Side-chain swaps in a nanobody against a ribbon-helix-helix protein

The target is a ribbon-helix-helix domain-containing protein from Alphaproteobacteria, possibly a single domain of it: MLNLDDAKLEKHSVTIAGHRTSISLEKGFWRHLRRLAKEQDLSMNELVRLIDEARTGSLSGALRAFVLQSLEKAQ

The starting binder is a nanobody (VHH) of 120 residues: DVQLVESGGGLVQAGGSLRLSCAASGFTFRSYKMYWGRQAPGKGREWVSDISAGKGNTYYASSVKGRFTISRDNAKNTLYLQMNNLKPEDTALYYCVKAELVGVRVDRVWGQGTQVTVSS

Computed backbone of the complex, before any changes:
């Protein structure tokens, strides 16, 4: 059965380029981002900023891609 | 070889100031995010401040915002941390870090650190 709780959008504020930026991602993506940051001894804000500096498209898209690729490598 | 060498630490009275430097070599300094971390005795490592590549946007932990200033001189391959209004709780080993996202992993290179001791 598909877990539809993970599909709920959550908005989190992150400081990027000296400004608070609100980012909306599905709950499941936030859970994995938090886990992945903790695994590397990073805060969520630090991980988001590192991804922001590396991205070529939207930040939301880059965050989702990061989670997807991290889960693929875990297999 | 990537090398990061910190200097400028020492003993200072509360309310005082110090300027830390980190001399970087072995990589194109201006192309990388740099940050300062610290570790107090018996505590885990704590992020203090970071600066993005190039001329760099700056970010600070709430505990140091308004008192500390990170900067970089890309011509001299040097990272700085100006610390003002120092408090005893700022006592720690301060180290600079080169951070890079490689795939989905964050690669970090650490300096040896420079000790800052703030007496009351």

The site is largely helical. The binder's CDR3 covers a hydrophobic patch formed by target Leu42, Leu50, Ile51 and Phe66, and hydrogen-bonds to target Gln40. CDR2 rests on the target's strand and loop from Thr15 to Ala17 and reaches its Arg49, while CDR1 meets its Leu50 and Glu53. Residues are numbered sequentially along each chain, without an antibody numbering scheme.

Every structure and outcome here is computed, and nothing rests on a binding measurement. Each step makes one or more swaps in the incumbent, the best design so far, and is judged against it.

Step 1 makes the swap R108W in CDR3, and predicted affinity falls. The binder's Arg108 lies against target Leu42 and hydrogen-bonds to the backbone of target Gln40. With tryptophan, the prediction cannot place the binder reliably, so there are no new contacts to read. A rigid ring system is probably a poor substitute for a flexible chain that reaches the backbone with a polar tip. The starting design stays.

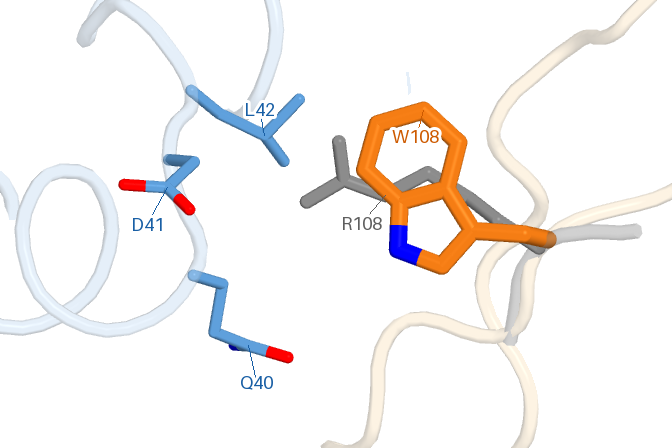
R108W beside target Gln40, Asp41 and Leu42, with the old side chain in gray, the new one in orange and target residues in blue. These views use one predicted model apiece and draw its polar contacts as dashes; a bond that most other predictions lack is treated as absent in the text.

Step 2 tries F29V in CDR1, which scores above the incumbent. Neither phenylalanine nor valine keeps in contact with the target here, so the contacts do not explain the gain. A smaller hydrophobic side chain might let the loop settle differently, but that is conjecture. F29V is carried forward.

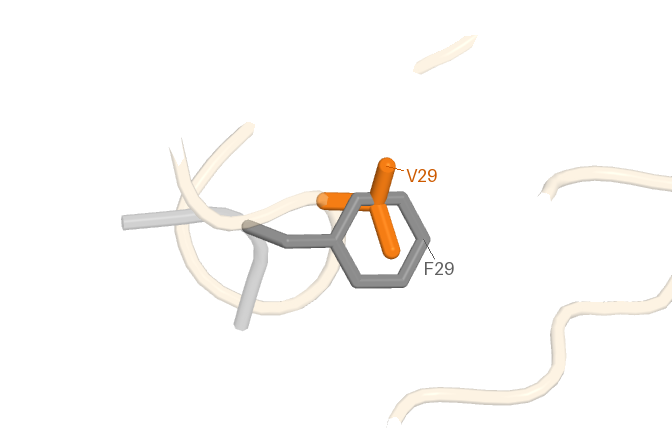
F29V, with no target residue near enough to be drawn.

Step 3 pairs A99N with R108Y, both in CDR3, and comes out behind in the prediction. Binder Ala99 has no lasting contact to lose, whereas Arg108 engages target Gln40 and Leu42. The variant yields no trustworthy model of the complex. An aromatic ring at position 108 echoes step 1, though the larger, polar asparagine could also disturb the loop. Neither swap is kept.

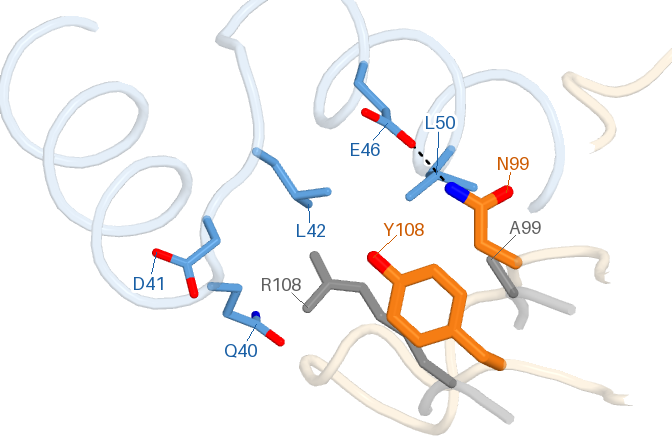
A99N and R108Y with target Gln40, Asp41, Leu42, Glu46 and Leu50.

In step 4, L101K in CDR3 is predicted to diminish binding sharply. The binder's Leu101 nestles against target Ile51 and Phe66, and with lysine in its place the binding geometry becomes uncertain. The likely reason is the cost of taking a charged group out of water and setting it among nonpolar side chains that cannot compensate for it. Leucine stays.

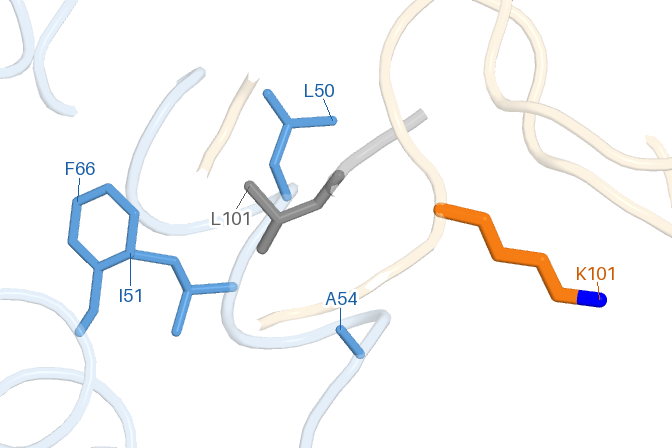
L101K among target Leu50, Ile51, Ala54 and Phe66.

Step 5 combines Y59W in CDR2 with R108F in CDR3, and the pair scores below the incumbent. Binder Tyr59 lies across target Thr15, Ile16 and Arg49 and hydrogen-bonds to the backbone of Ala17. Tryptophan retains only the contact with Arg49. Binder Phe108 still touches target Leu42, but its side chain has no donor for the Gln40 backbone. Binder Lys33 gains packing against target Glu53, evidently without making up the difference. Each swap gives up a hydrogen bond, so either could be responsible, and both are dropped.

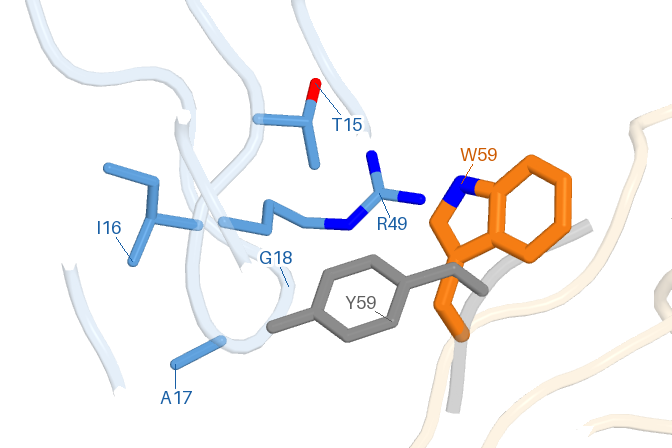
Y59W with target Thr15, Ile16, Ala17, Gly18 and Arg49.

Step 6 brings K33L in CDR1 and A53R in CDR2, and predicted affinity is about unchanged. Binder Lys33 touches target Leu50 and forms a salt bridge with target Glu53, but it also sits near the like charge of target Arg49. Leucine sheds the charge and rests against Leu50 and Glu53. The binder's new Arg53, replacing an alanine with no regular contact, takes over the salt bridge and hydrogen-bonds to the backbone of target Glu53.

Meanwhile, target Glu46 loses a hydrogen bond from binder Trp47 but is no longer close to the negative charge of binder Asp50. These gains and losses appear to cancel, and the incumbent stands.

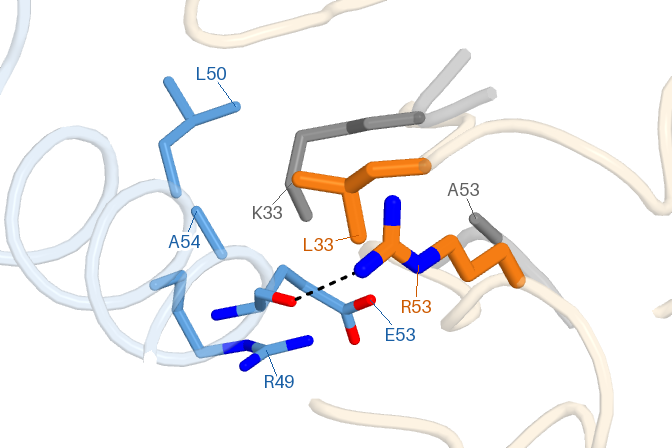
K33L and A53R with target Arg49, Leu50, Glu53 and Ala54.

Step 7, V106I in CDR3, scores about level with the incumbent. The binder's Val106 fits against target Gln40, Leu42 and Leu50, and its backbone hydrogen-bonds to Gln40. Isoleucine, also branched and nonpolar, reproduces all of this. There seems to be room for an extra carbon but no reward for it, so valine remains.

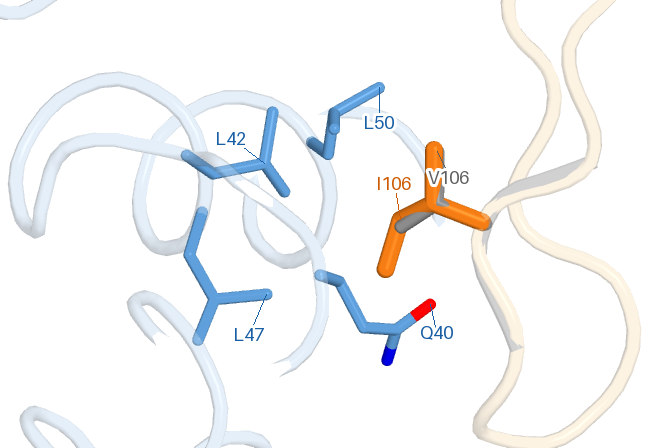
V106I with target Gln40, Leu42, Leu47 and Leu50.

Step 8 joins V106I to R108S, and predicted affinity falls steeply. No dependable arrangement of the two proteins emerges. Because V106I alone makes little difference, suspicion rests on the serine, although the swaps could interact. Serine is probably too short to lie along target Leu42 and reach the Gln40 backbone as arginine does. Both swaps are discarded.

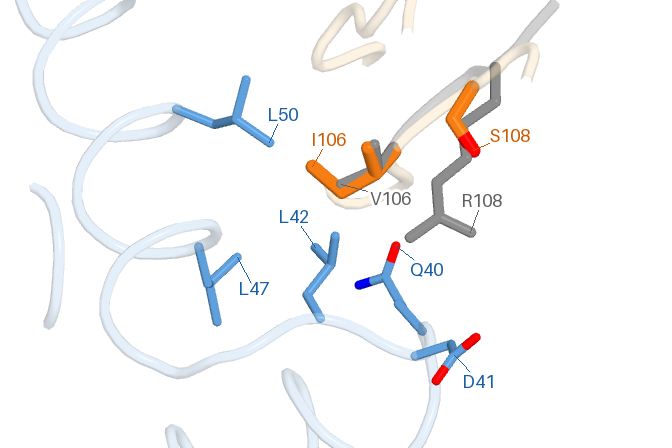
V106I and R108S with target Gln40, Asp41, Leu42, Leu47 and Leu50.

Step 9 makes N57Q in CDR2, with no appreciable change in predicted binding. Binder Asn57 leans on Ala17 in a target loop, and glutamine does the same. The longer amide finds no new partner, which may be why it adds nothing. Asparagine is retained.

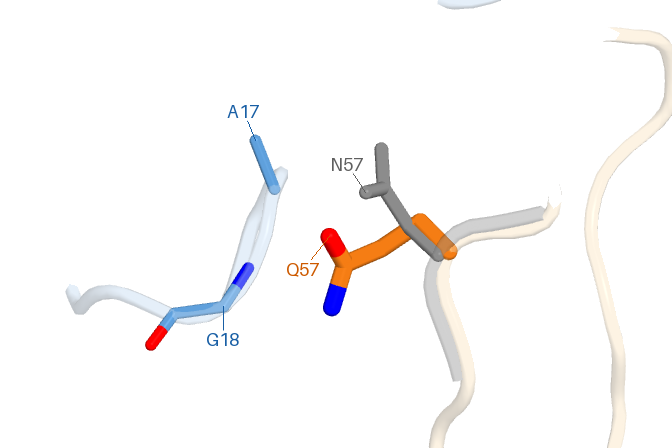
N57Q next to target Ala17 and Gly18.

Step 10 tries N57Y with R108K, and the prediction is roughly a tie. Binder Tyr57 touches target Ala17 just as the amides do. Binder Lys108 preserves both the contact with target Leu42 and the hydrogen bond to the Gln40 backbone. Elsewhere, binder Tyr35 comes against target Leu42, while the backbone of binder Val104 loses its bond to target Gln40.

Neither swap is adopted, but the comparison is useful. Designs with an aromatic residue or serine at position 108 all score lower, and this one does not. That suggests a need for a long, flexible, positively charged donor.

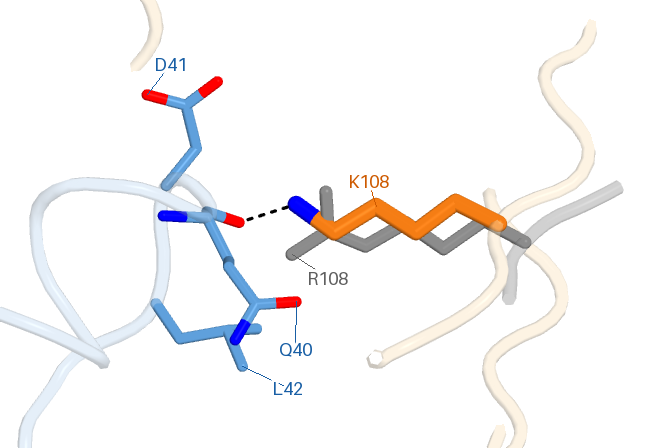
R108K beside target Gln40, Asp41 and Leu42.

In step 11, V106W comes out far behind in the prediction. Valine's fit against target Gln40, Leu42 and Leu50 gives way to a complex too uncertain to interpret. Since isoleucine is tolerated here, size and shape are the likely problem: the indole may crowd the patch and push the CDR3 backbone away from Gln40. Valine keeps its place.

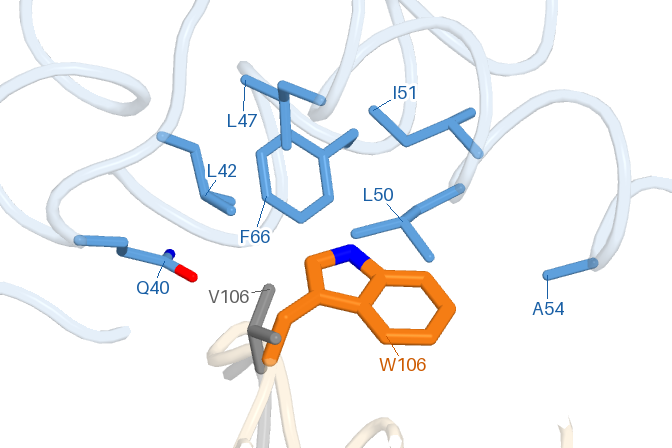
V106W with target Gln40, Leu42, Leu47, Leu50, Ile51, Ala54 and Phe66.

Step 12 introduces T58I in CDR2 and R105I in CDR3, which together are predicted to boost binding. Binder Thr58 has no consistent target contact, and Ile58 only grazes target Gly18. At binder position 105, arginine and isoleucine alike just brush target Gln40.

The clearer changes lie elsewhere. Binder Lys33 gains packing against target Glu53, the binder's framework Trp47 meets target Leu42, and binder Asp50 is no longer near the like charge of target Glu46. The swaps may help indirectly by adjusting how the nanobody sits, and neither can be credited alone. Both enter the incumbent.

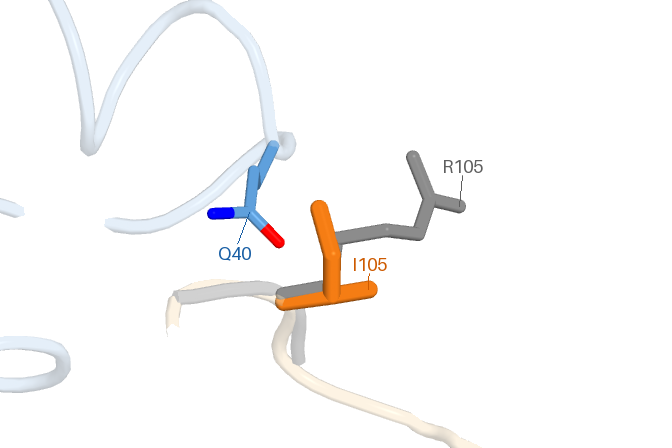
R105I near target Gln40.

Step 13 follows with I58M in CDR2 and V104I in CDR3, and predicted affinity falls. Methionine loses the faint touch on target Gly18. Binder Ile104 keeps valine's backbone hydrogen bond to target Gln40 and its contacts with target Phe66, Gln69 and Ser70, and it also reaches Lys73. Binder Ser52, however, comes away from target Glu53. An added contact is thus no guarantee of a better score. The effects of the swaps cannot be separated, and both are set aside.

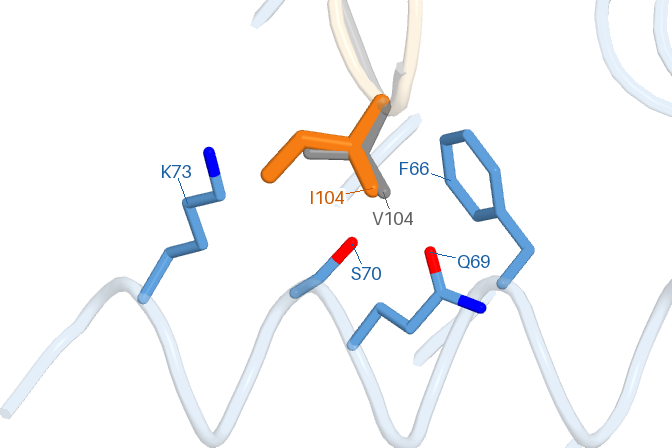
V104I with target Phe66, Gln69, Ser70 and Lys73.

With K33F in CDR1, step 14 sees predicted affinity rise. Phenylalanine keeps lysine's packing against target Leu50 and Glu53, giving up the salt bridge but also removing the positive charge beside target Arg49. The backbone of binder Ala53 gains a hydrogen bond to target Glu53, while binder Ser52 loses contact with that residue.

Relief of repulsion may be only part of the reason, because leucine also removes the charge in step 6 without a net gain. The broader ring may cover this surface better, or the accompanying A53R may mask a benefit in that step. K33F is carried forward.

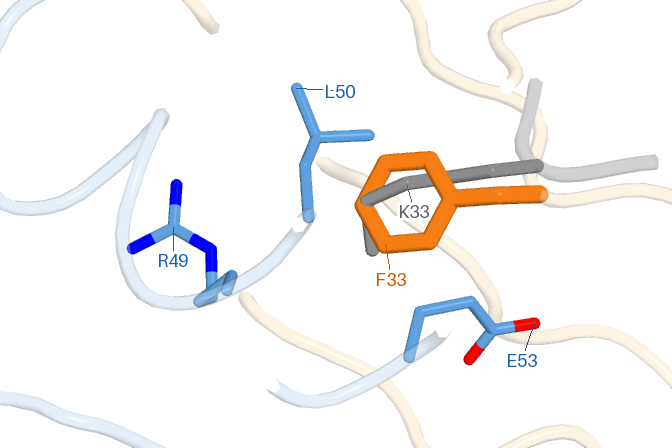
K33F with target Arg49, Leu50 and Glu53.

Step 15 tests V104H in CDR3, which scores below the incumbent. In the current model, binder Val104 contacts target Phe66, Gln69, Ser70 and Lys73. Histidine keeps the backbone hydrogen bond to target Gln40 and most of this packing, but loses Gln69. Binder Leu101 picks up target Leu50, while a hydrogen bond that the incumbent now has between the backbones of binder Ile58 and target Gly18 disappears. A larger, more polar ring may fit the helix less neatly and shift the binder. Valine stays.

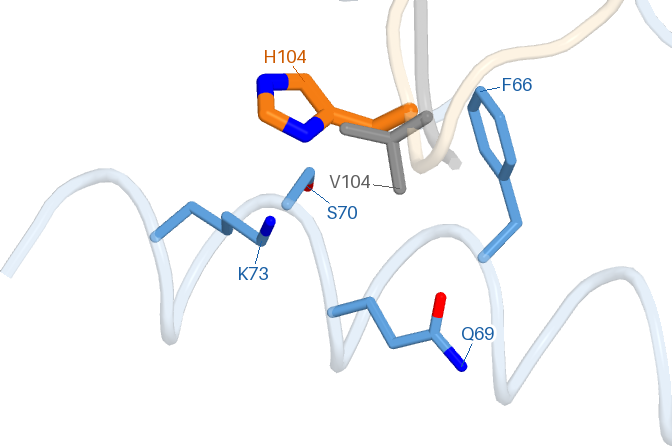
V104H beside target Phe66, Gln69, Ser70 and Lys73.

Step 16 makes Y59P in CDR2 and is predicted to diminish binding greatly. Binder Tyr59 spans target Thr15 and Arg49, whereas proline touches only Ala17. The neighboring backbone bond from binder Ile58 to target Gly18 is lost, as is the contact of binder Leu101 with target Ala54. Binder Trp47 trades target Leu42 for Thr15, binder Phe33 meets target Arg49, and binder Tyr35 hydrogen-bonds to target Glu46. Proline removes the aromatic surface and constrains the backbone, which plausibly explains such a broad rearrangement. The swap is rejected.

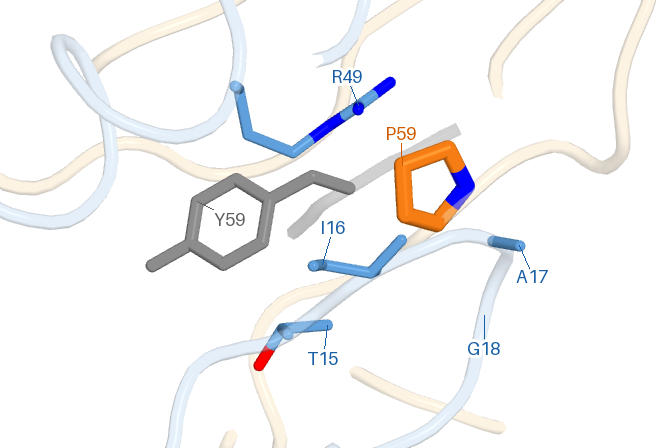
Y59P with target Thr15, Ile16, Ala17, Gly18 and Arg49.

The best design overall is the incumbent from step 14, which carries F29V, K33F, T58I and R105I and comes out far ahead of the start in the prediction.

Its interface is modelled with confidence, and its sequence is: DVQLVESGGGLVQAGGSLRLSCAASGFTVRSYFMYWGRQAPGKGREWVSDISAGKGNIYYASSVKGRFTISRDNAKNTLYLQMNNLKPEDTALYYCVKAELVGVIVDRVWGQGTQVTVSS

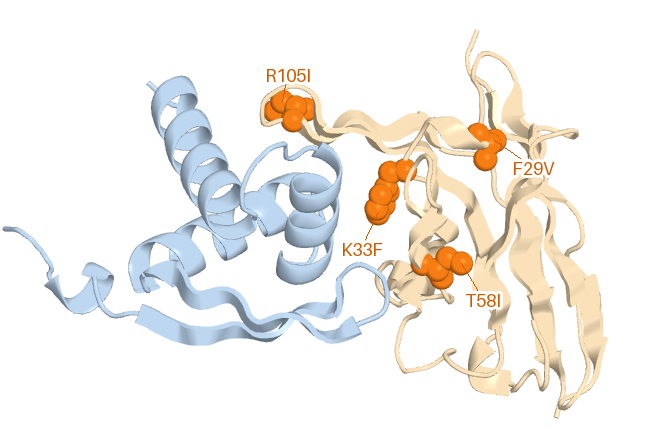
The whole final complex, with the target in pale blue, the binder in pale orange and the side chains changed by F29V, K33F, T58I and R105I as orange spheres.

Against this target, the predictions favor a CDR3 that lays modest aliphatic side chains on the hydrophobic patch: Leu101 on target Ile51, Ala54 and Phe66, Val104 along the helix from Phe66 to Lys73, and valine or isoleucine at 106 on target Leu42 and Leu50. The binder backbone at 104 and 106 bonds to target Gln40, whose own backbone is best served by arginine, or apparently lysine, at binder position 108.

Outside CDR3, they favor aromatic rings, with binder Phe33 over target Leu50 and Glu53 and binder Tyr59 across target Thr15 and Arg49. Salt bridges from binder Asp50 to target Arg49 and from binder Arg45 to target Asp41 support the modelled interface, though no swap tests them. Binder position 57 seems permissive, while Val29 and the pair Ile58 and Ile105 are favored for reasons that may be indirect.

In the binder, the predictions argue against lysine at 101, histidine at 104, a bulky ring at 106, an aromatic or very short side chain at 108, and proline at 59.